# A nanobody against a Bradyrhizobium pilus assembly protein

The target is a pilus assembly protein N-terminal domain-containing protein from Bradyrhizobium, possibly a single domain of it: MSGSTSSIELDRSFENILVGNADLIDVHRLGDRLVVVEALAAGSSNLIFVDRRSIAIANIRIIVSNSNAM

The starting binder is a 124-residue nanobody: QVQLVESGGGLVQTGDSLRLSCAASGRTFSAQVYGWFRQAPGKERELVAAIIWVGGNTYYADFAKGRFTISRDNAKNMLYLRMSSLKPEDTAVYYCAAGRSGAIPLNPSNYDYWGQGTQVTVSS

This is the structural model for those sequences.
């Protein structure tokens, strides 16, 4: 199975990524500012990027449609 | 496939420190994120702290910042939670959990492996 993938690059470093629903998306870190997101199933989930103090620096809502989940 | 066993819970007084341990065994290579959750009576299970296996990146919930420290020992497959300045509201069953995600799931249902929990009771 292959799903659609997208990359996200932040304008600052993140320490970790919080995910609301890991069943919908898989997250692959490629550095401290770059992540690849793979769509696994239709639905929605937030990705919250946090810094070294566990403070959110970005909160992105990911919406995966049926066509993107293929 | 991953077995998790917690230890170190107990009855302590407000202000005390306590260290929880979690021994991981089995096919630990299938887990990427490890975390501590807690559940007080009548409340939902909540994430306390998490660590990413390969980089060692840590995350702490707001109530844990400055008081709790998550750490791991790769050679022994051990996960730890050191809790200091304990308060009655920290009273809960604490669970060690592991998941396959490369991120930190907030939802307990996204963690594949769980220990049976260890009770921490903090008296006022």
């Amino acid at each position: 199975m292959s799903g659609s993938t997208s990359s996200i690059e932040l304008d600052r470093s993140f320490e970790n990524i919080l995910v609301g629903n890991a069943d919908l998306i898989d997250v692959h870190r490629l550095g401290d500012r770059l992540v690849v997101v793979e769509a696994l199933a239709a639905g929605s989930s937030n990705l919250i990027f946090v810094d070294r103090r566990s403070i959110a620096i970005a909160n992105i809502r990911i919406i995966v449609s049926n066509s993107n989940a293929m | 496939q991953v077995q998790l066993v917690e230890s170190g819970g107990g009855l302590v007084q407000t202000g005390d420190s306590l260290r929880l341990s979690c021994a991981a065994s089995g096919r630990t290579f299938s887990a990427q994120v490890y975390g501590w959750f807690r559940q007080a009576p009548g409340k939902e299970r909540e994430l306390v702290a998490a660590i990413i296996w390969v980089g060692g990146n840590t995350y702490y919930a707001d109530f844990a910042k400055g008081r709790f420290t998550i750490s791991r020992d790769n050679a022994k497959n051990m996960l730890y939670l050191r809790m200091s300045s304990l308060k009655p509201e920290d009273t809960a069953v604490y669970y060690c959990a592991a998941g396959r995600s490369g991120a930190i799931p907030l939802n307990p249902s996204n963690y594949d492996y769980w220990g049976q929990g260890t009770q921490v009771t903090v008296s006022s």

The site centers on the target's strand from Glu15 to Val19 and the loop that follows. The nanobody's CDR3 pairs with this strand backbone to backbone, CDR2 meets the Glu15 end, and framework Tyr60 and Lys65 hydrogen-bond to the target loop containing Ser54. Numbering is sequential along each chain.

All structures and binding effects here are computed, and none has been measured. Each design is compared with its parent, the best sequence so far, and all substitutions are in the binder.

## Design 1

With Tyr59→Thr, Gly102→Arg and Ile104→Val, predicted affinity decreases sharply. No reliable pose emerges, so only the parent's contacts can guide interpretation. Tyr59 in CDR2 covers target Leu18, Val50 and Ser54, Ile104 in CDR3 lies against target Asn16 and Leu18, and Gly102 only grazes the target. Shortening both packing side chains may leave Leu18 poorly covered.

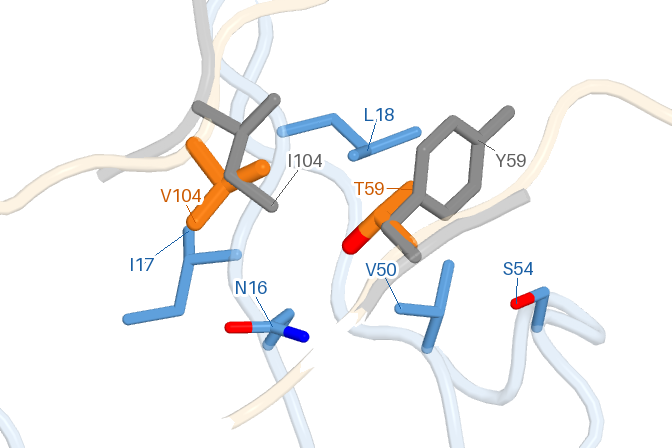
Ile104→Val and Tyr59→Thr, laid onto the parent's pose near target Asn16, Leu18 and Val50, with old side chains gray, new ones orange and target residues blue. In every panel, a dashed line is a polar contact in that particular model; some don't hold up in repeat predictions, and the text doesn't count them.

## Design 2

Pro105→Leu with Tyr111→Trp, both in CDR3, is strongly disfavored by the calculation. The binding mode becomes uncertain. Pro105 rests on target Val19 and Ala22, and its ring may hold the loop in shape for strand pairing. Tyr111 has no lasting target contact, though a larger ring could act indirectly.

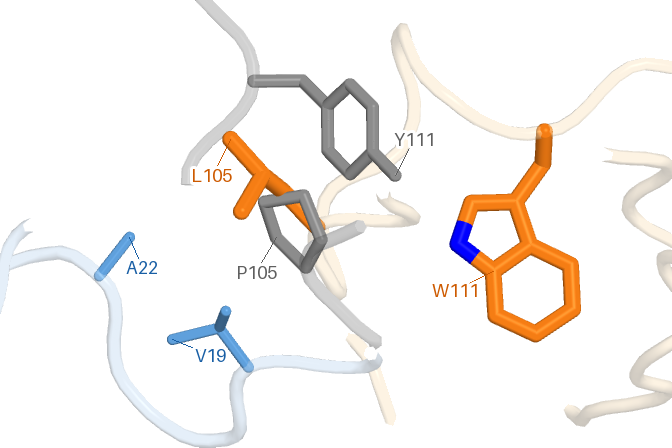
Pro105→Leu and Tyr111→Trp, shown with target Val19 and Ala22.

## Design 3

Gly102→Ile, Ile104→Val and Pro105→Ala give a much poorer predicted binder. The model cannot place it confidently. In the parent, the backbone of Ile104 hydrogen-bonds to target Ile17 and Val19. Valine could keep those bonds, but replacing the flexible glycine and rigid proline nearby may disturb their geometry.

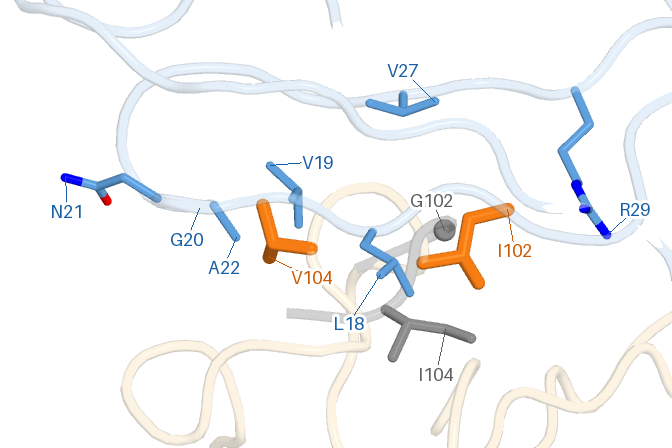
Ile104→Val and Gly102→Ile, overlaid on the parent's pose near target Leu18, Val19 and Val27.

## Design 4

Computed binding goes far down with Pro105→Tyr and Leu106→Trp. Leu106 normally touches target Leu18 while its backbone pairs with target Val19. Two bulky aromatics may not fit where the main chains approach so closely, although there is no dependable pose to confirm this.

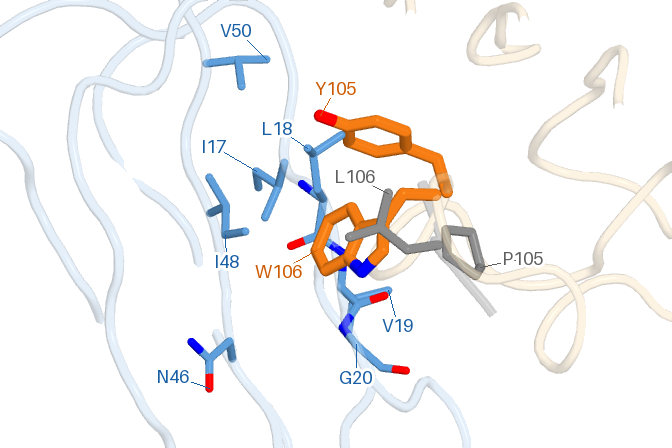
Leu106→Trp and Pro105→Tyr, superimposed on the parent's pose near target Leu18, Val19 and Ile48.

## Design 5

The design carrying Tyr59→Glu and Ile104→Val is expected to be a far weaker binder. Its placement is unresolved. Glutamate would bring a charge to the nonpolar surface of target Leu18 and Val50, while valine offers Leu18 less packing. Either could be responsible.

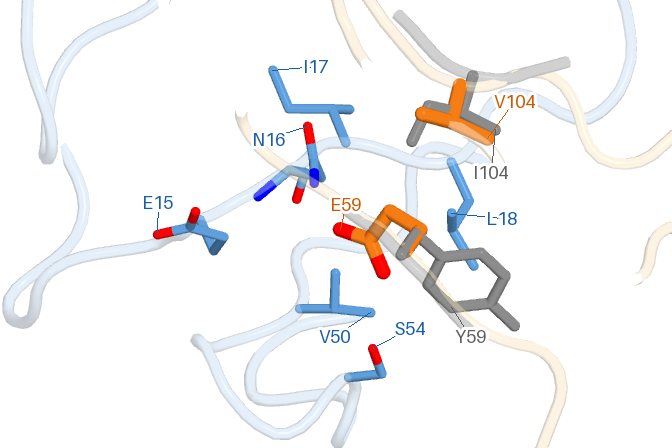
Ile104→Val and Tyr59→Glu, laid onto the parent's pose near target Asn16, Leu18 and Val50.

## Design 6

Asn57→Lys, Pro105→Phe and Asn110→Arg make a much poorer predicted binder. No convincing complex forms. In the parent, Asn57 in CDR2 hydrogen-bonds to target Glu15, and Asn110 in CDR3 to the backbone of target Ala22. Long cationic side chains may overshoot these nearby partners, and the proline is lost as well.

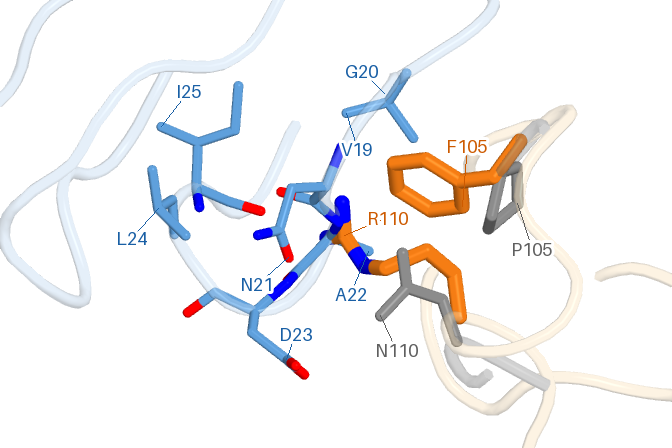
Asn110→Arg and Pro105→Phe, overlaid on the parent's pose near target Val19, Ala22 and Asp23.

## Design 7

When CDR2 takes Ile52→Tyr, Asn57→Phe and Tyr59→Gly, predicted affinity decreases steeply. The pose is again uncertain. Ile52 only brushes target Asn16, so the clearer losses lie elsewhere: phenylalanine has no polar side-chain group for target Glu15, and glycine cannot cover target Leu18 and Val50.

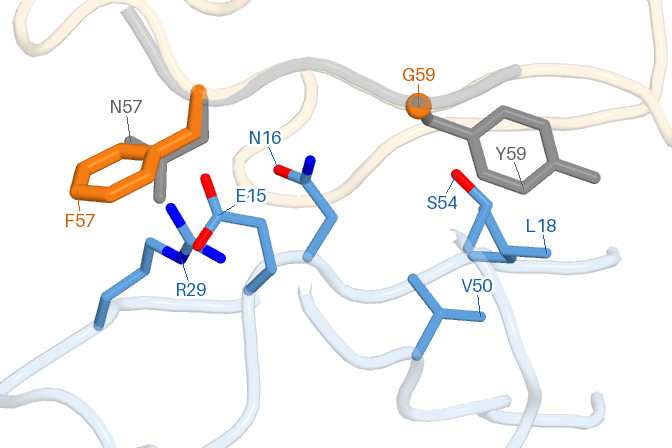
Asn57→Phe and Tyr59→Gly, set on the parent's pose near target Glu15, Leu18 and Val50.

## Design 8

The calculation heavily disfavors Tyr59→Trp, Ala103→Tyr and Leu106→Lys together. It finds no trustworthy arrangement. Ala103 in CDR3 nestles against target Ile17, Val19 and Val27, where tyrosine may lack room. Lysine brings charge toward target Leu18, so the result says little about tryptophan alone.

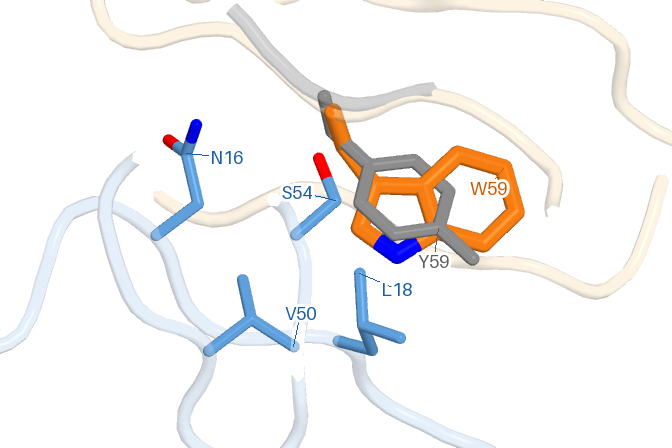
Tyr59→Trp, laid onto the parent's pose near target Leu18, Val50 and Ser54.

## Design 9

With Tyr59→Arg, Ala103→Leu and Ile104→Gln, computed binding goes down by a wide margin. The complex is poorly defined. Two hydrophobic partners of target Leu18 become polar and the small alanine grows, so poorer burial and crowding are both plausible causes.

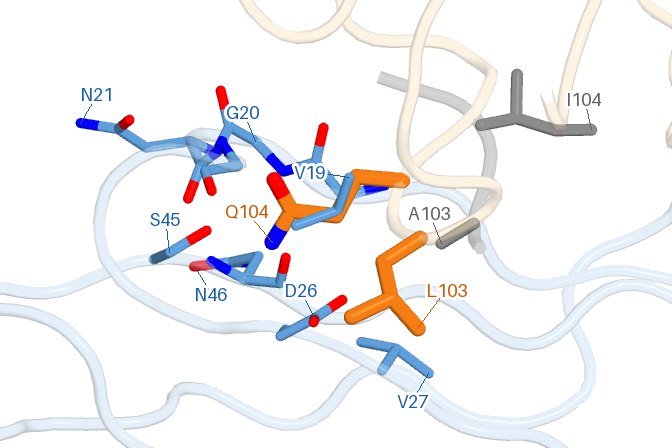
Ala103→Leu and Ile104→Gln, superimposed on the parent's pose near target Val19, Ala22 and Val27.

## Design 10

Asn57→Tyr, Ile104→Val and Leu106→Lys are expected to yield a much weaker binder. No firm pose is found. Both CDR3 side chains on target Leu18 change, one shrinking and one gaining charge, while a ring replaces the amide at target Glu15. Val104 recurs in disfavored designs, but never alone, so its own cost is unknown.

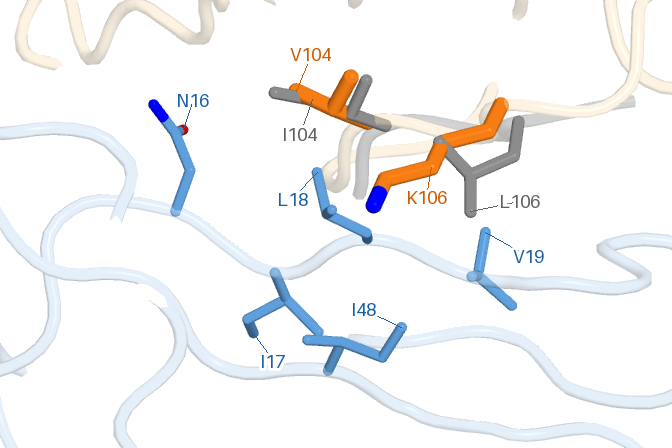
Ile104→Val and Leu106→Lys, overlaid on the parent's pose near target Asn16, Leu18 and Ile48.

## Design 11

Predicted affinity decreases greatly with Ile52→Leu, Thr58→Asp and Ile104→Gln. The binder's position is left in doubt. Thr58 in CDR2 bonds to target Asn16 through its backbone, which aspartate retains, and Ile52 makes little contact. Losing the hydrophobic Ile104 is the likeliest explanation, though it is not isolated.

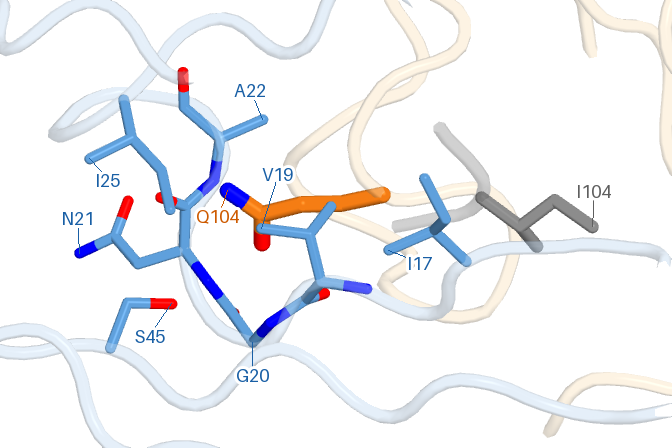
Ile104→Gln, set on the parent's pose near target Ile17, Val19 and Ala22.

## Design 12

Thr58→Gln with Gly102→Glu is favored by the calculation. Gln58 keeps the backbone hydrogen bond to target Asn16. Where Gly102 merely skimmed target Asp26 and Val27, Glu102 lies against target His28 and hydrogen-bonds to it and to the backbone of target Arg29. A long hydrogen-bond acceptor suits this polar edge and probably explains the gain, although the substitutions are not tested separately. Both pass into the new parent.

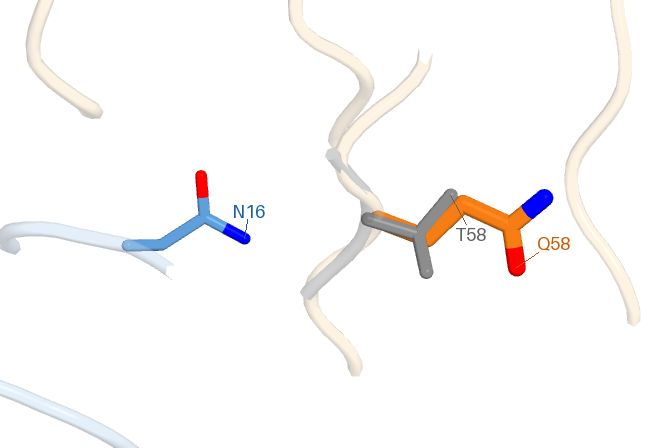
Thr58→Gln, shown with target Asn16.

## Design 13

Computed binding goes up with Ile52→Asn, Gly55→Arg and Asn57→Ser, all in CDR2. Ser57 gives up the hydrogen bonds to target Glu15 but still touches it, and gains a bond to target Asn16. Arg55 lies along target Arg29, which glycine did not reach. Their charges are alike, but guanidinium groups can stack, and the added contact may outweigh repulsion. Asn52 makes no persistent contact. The credit cannot be divided, and all three are carried forward.

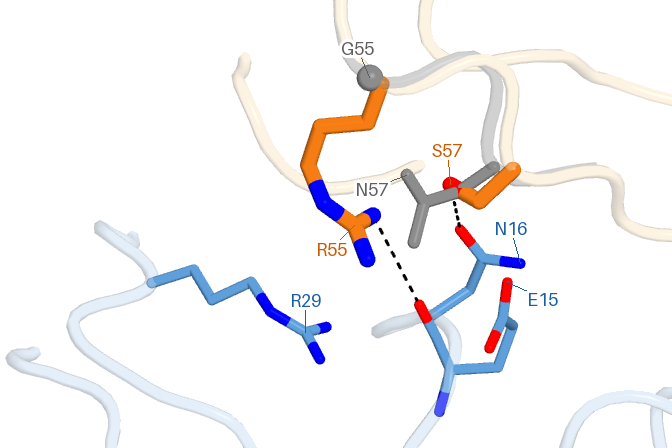
Asn57→Ser and Gly55→Arg, shown with target Glu15, Asn16 and Arg29.

## Design 14

Arg55→Tyr, Ser57→Ile and Gln58→Asn produce a far poorer predicted binder. Tyr55 hardly reaches target Arg29, and Ile57 touches target Glu15 and Asn16 without serine's hydrogen bond. Asn58 preserves the backbone bond to Asn16. The losses at 55 and 57 are therefore the more likely causes, and the parent stands.

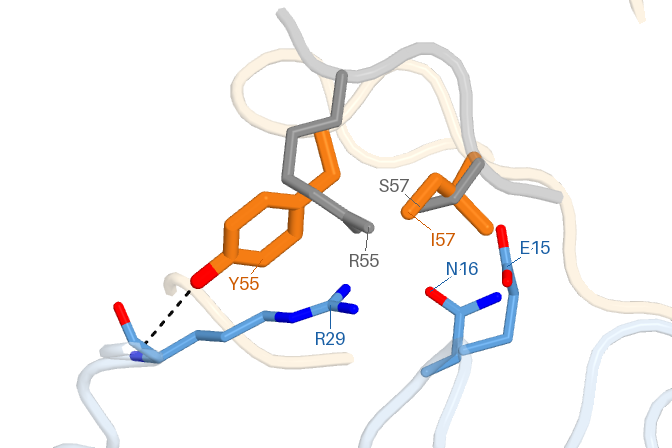
Ser57→Ile and Arg55→Tyr, shown with target Glu15, Asn16 and Arg29.

## Design 15

In CDR3, Ser101→Thr, Ala103→Met and Asn110→Tyr are strongly disfavored by the calculation. No reliable pose remains. Ser101 is only at the fringe of the site, but methionine may overfill the space beside target Ile17, Val19 and Val27. Tyrosine also displaces an amide that, in this parent, touches target Asn21 and hydrogen-bonds to target Ala22 and Asp23.

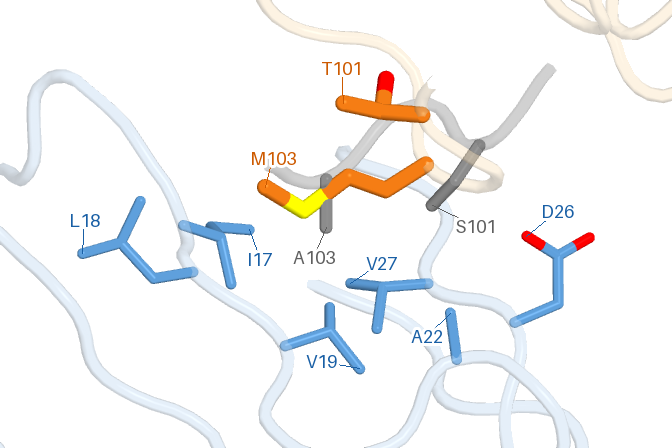
Ala103→Met and Ser101→Thr, shown with target Ile17, Val19, Ala22 and Val27.

## Design 16

With Tyr59→Glu and Asn110→Asp, the nanobody is expected to be a much weaker binder. Its docking becomes uncertain. Each new carboxylate would have an awkward neighbor: nonpolar target Leu18 and Val50 for Glu59, and acidic target Asp23 for Asp110.

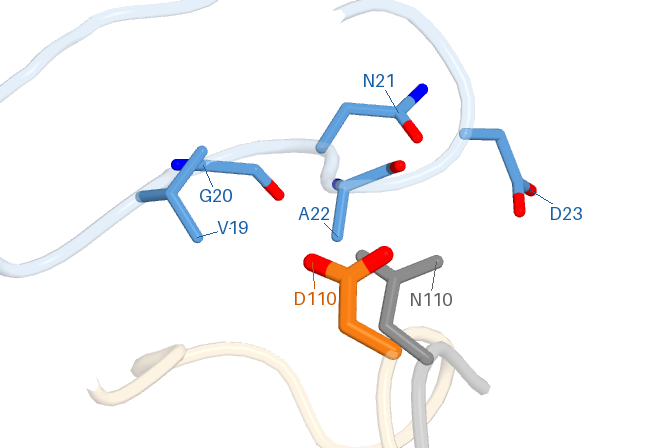
Asn110→Asp, laid onto the parent's pose near target Asn21, Ala22 and Asp23.

## Design 17

Ser57→Asn and Leu106→Phe send computed binding far down. The model settles on no clear pose. Reverting to asparagine may cost serine's bond to target Asn16, but earlier parents dock with Asn57. Suspicion thus falls more on Phe106, whose rigid ring may fit target Leu18 poorly and strain the backbone pairing with target Val19.

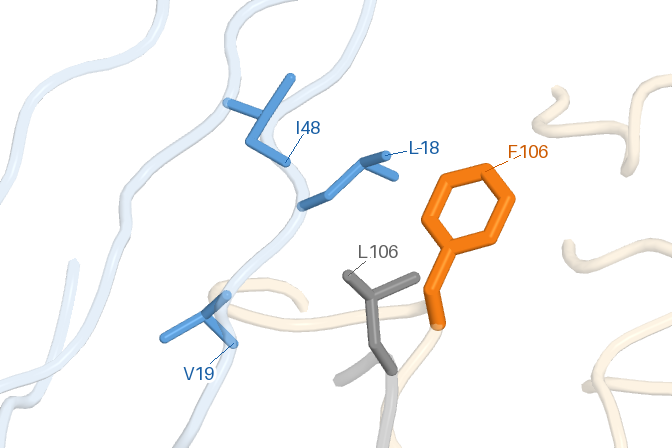
Leu106→Phe, overlaid on the parent's pose near target Leu18, Val19 and Ile48.

## Design 18

For Arg55→Asp with Asn110→Asp, predicted affinity decreases substantially. Asp55 forms a salt bridge with target Arg29 in place of arginine's packing. Asp110 still touches target Ala22, but loses the hydrogen bonds to Ala22 and Asp23 and brings negative charge close to the latter. The salt bridge apparently cannot repay these losses, and neither substitution is kept.

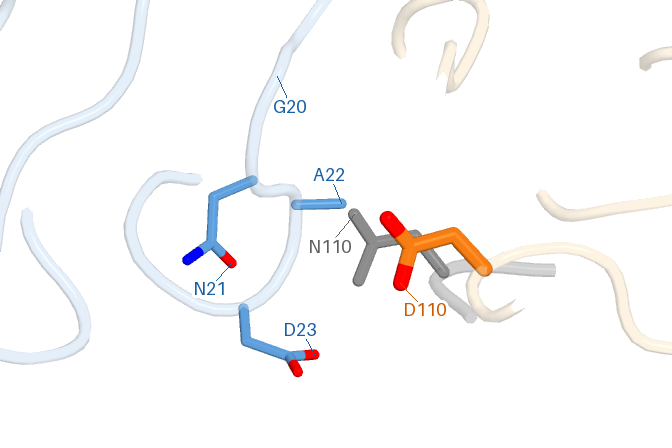
Asn110→Asp, shown with target Asn21, Ala22 and Asp23.

## What the target asks of a binder

The best sequence is design 13, a far better predicted binder than the start, with a confidently modelled interface. It carries Ile52→Asn, Gly55→Arg, Asn57→Ser, Thr58→Gln and Gly102→Glu.

Final sequence: QVQLVESGGGLVQTGDSLRLSCAASGRTFSAQVYGWFRQAPGKERELVAAINWVRGSQYYADFAKGRFTISRDNAKNMLYLRMSSLKPEDTAVYYCAAGRSEAIPLNPSNYDYWGQGTQVTVSS

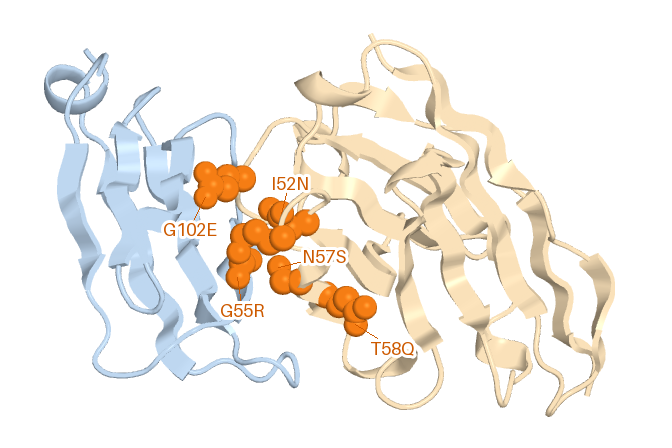
The final complex, with the target pale blue, the binder pale orange and side chains that differ from the start as orange spheres.

The predictions favor an intact core on the target strand: small Ala103, aliphatic Ile104 and Leu106 with their backbone pairing, and rigid Pro105. Aromatic Tyr59 covers target Leu18 and Val50, while Tyr60 and Lys65 hold target Ser54. Asn110 supplies a neutral hydrogen-bond donor for target Ala22 and Asp23.

The predicted gains come at the rim, with acidic Glu102 reaching target His28 and Arg29, small polar Ser57 and the backbone of Gln58 bonding to target Asn16, and long Arg55 lying against target Arg29. Because substitutions always come in groups, each preference is an inference. The calculations argue against extra bulk at 103, 105 and 106, against charge or lost packing over target Leu18, and against an acid beside target Asp23.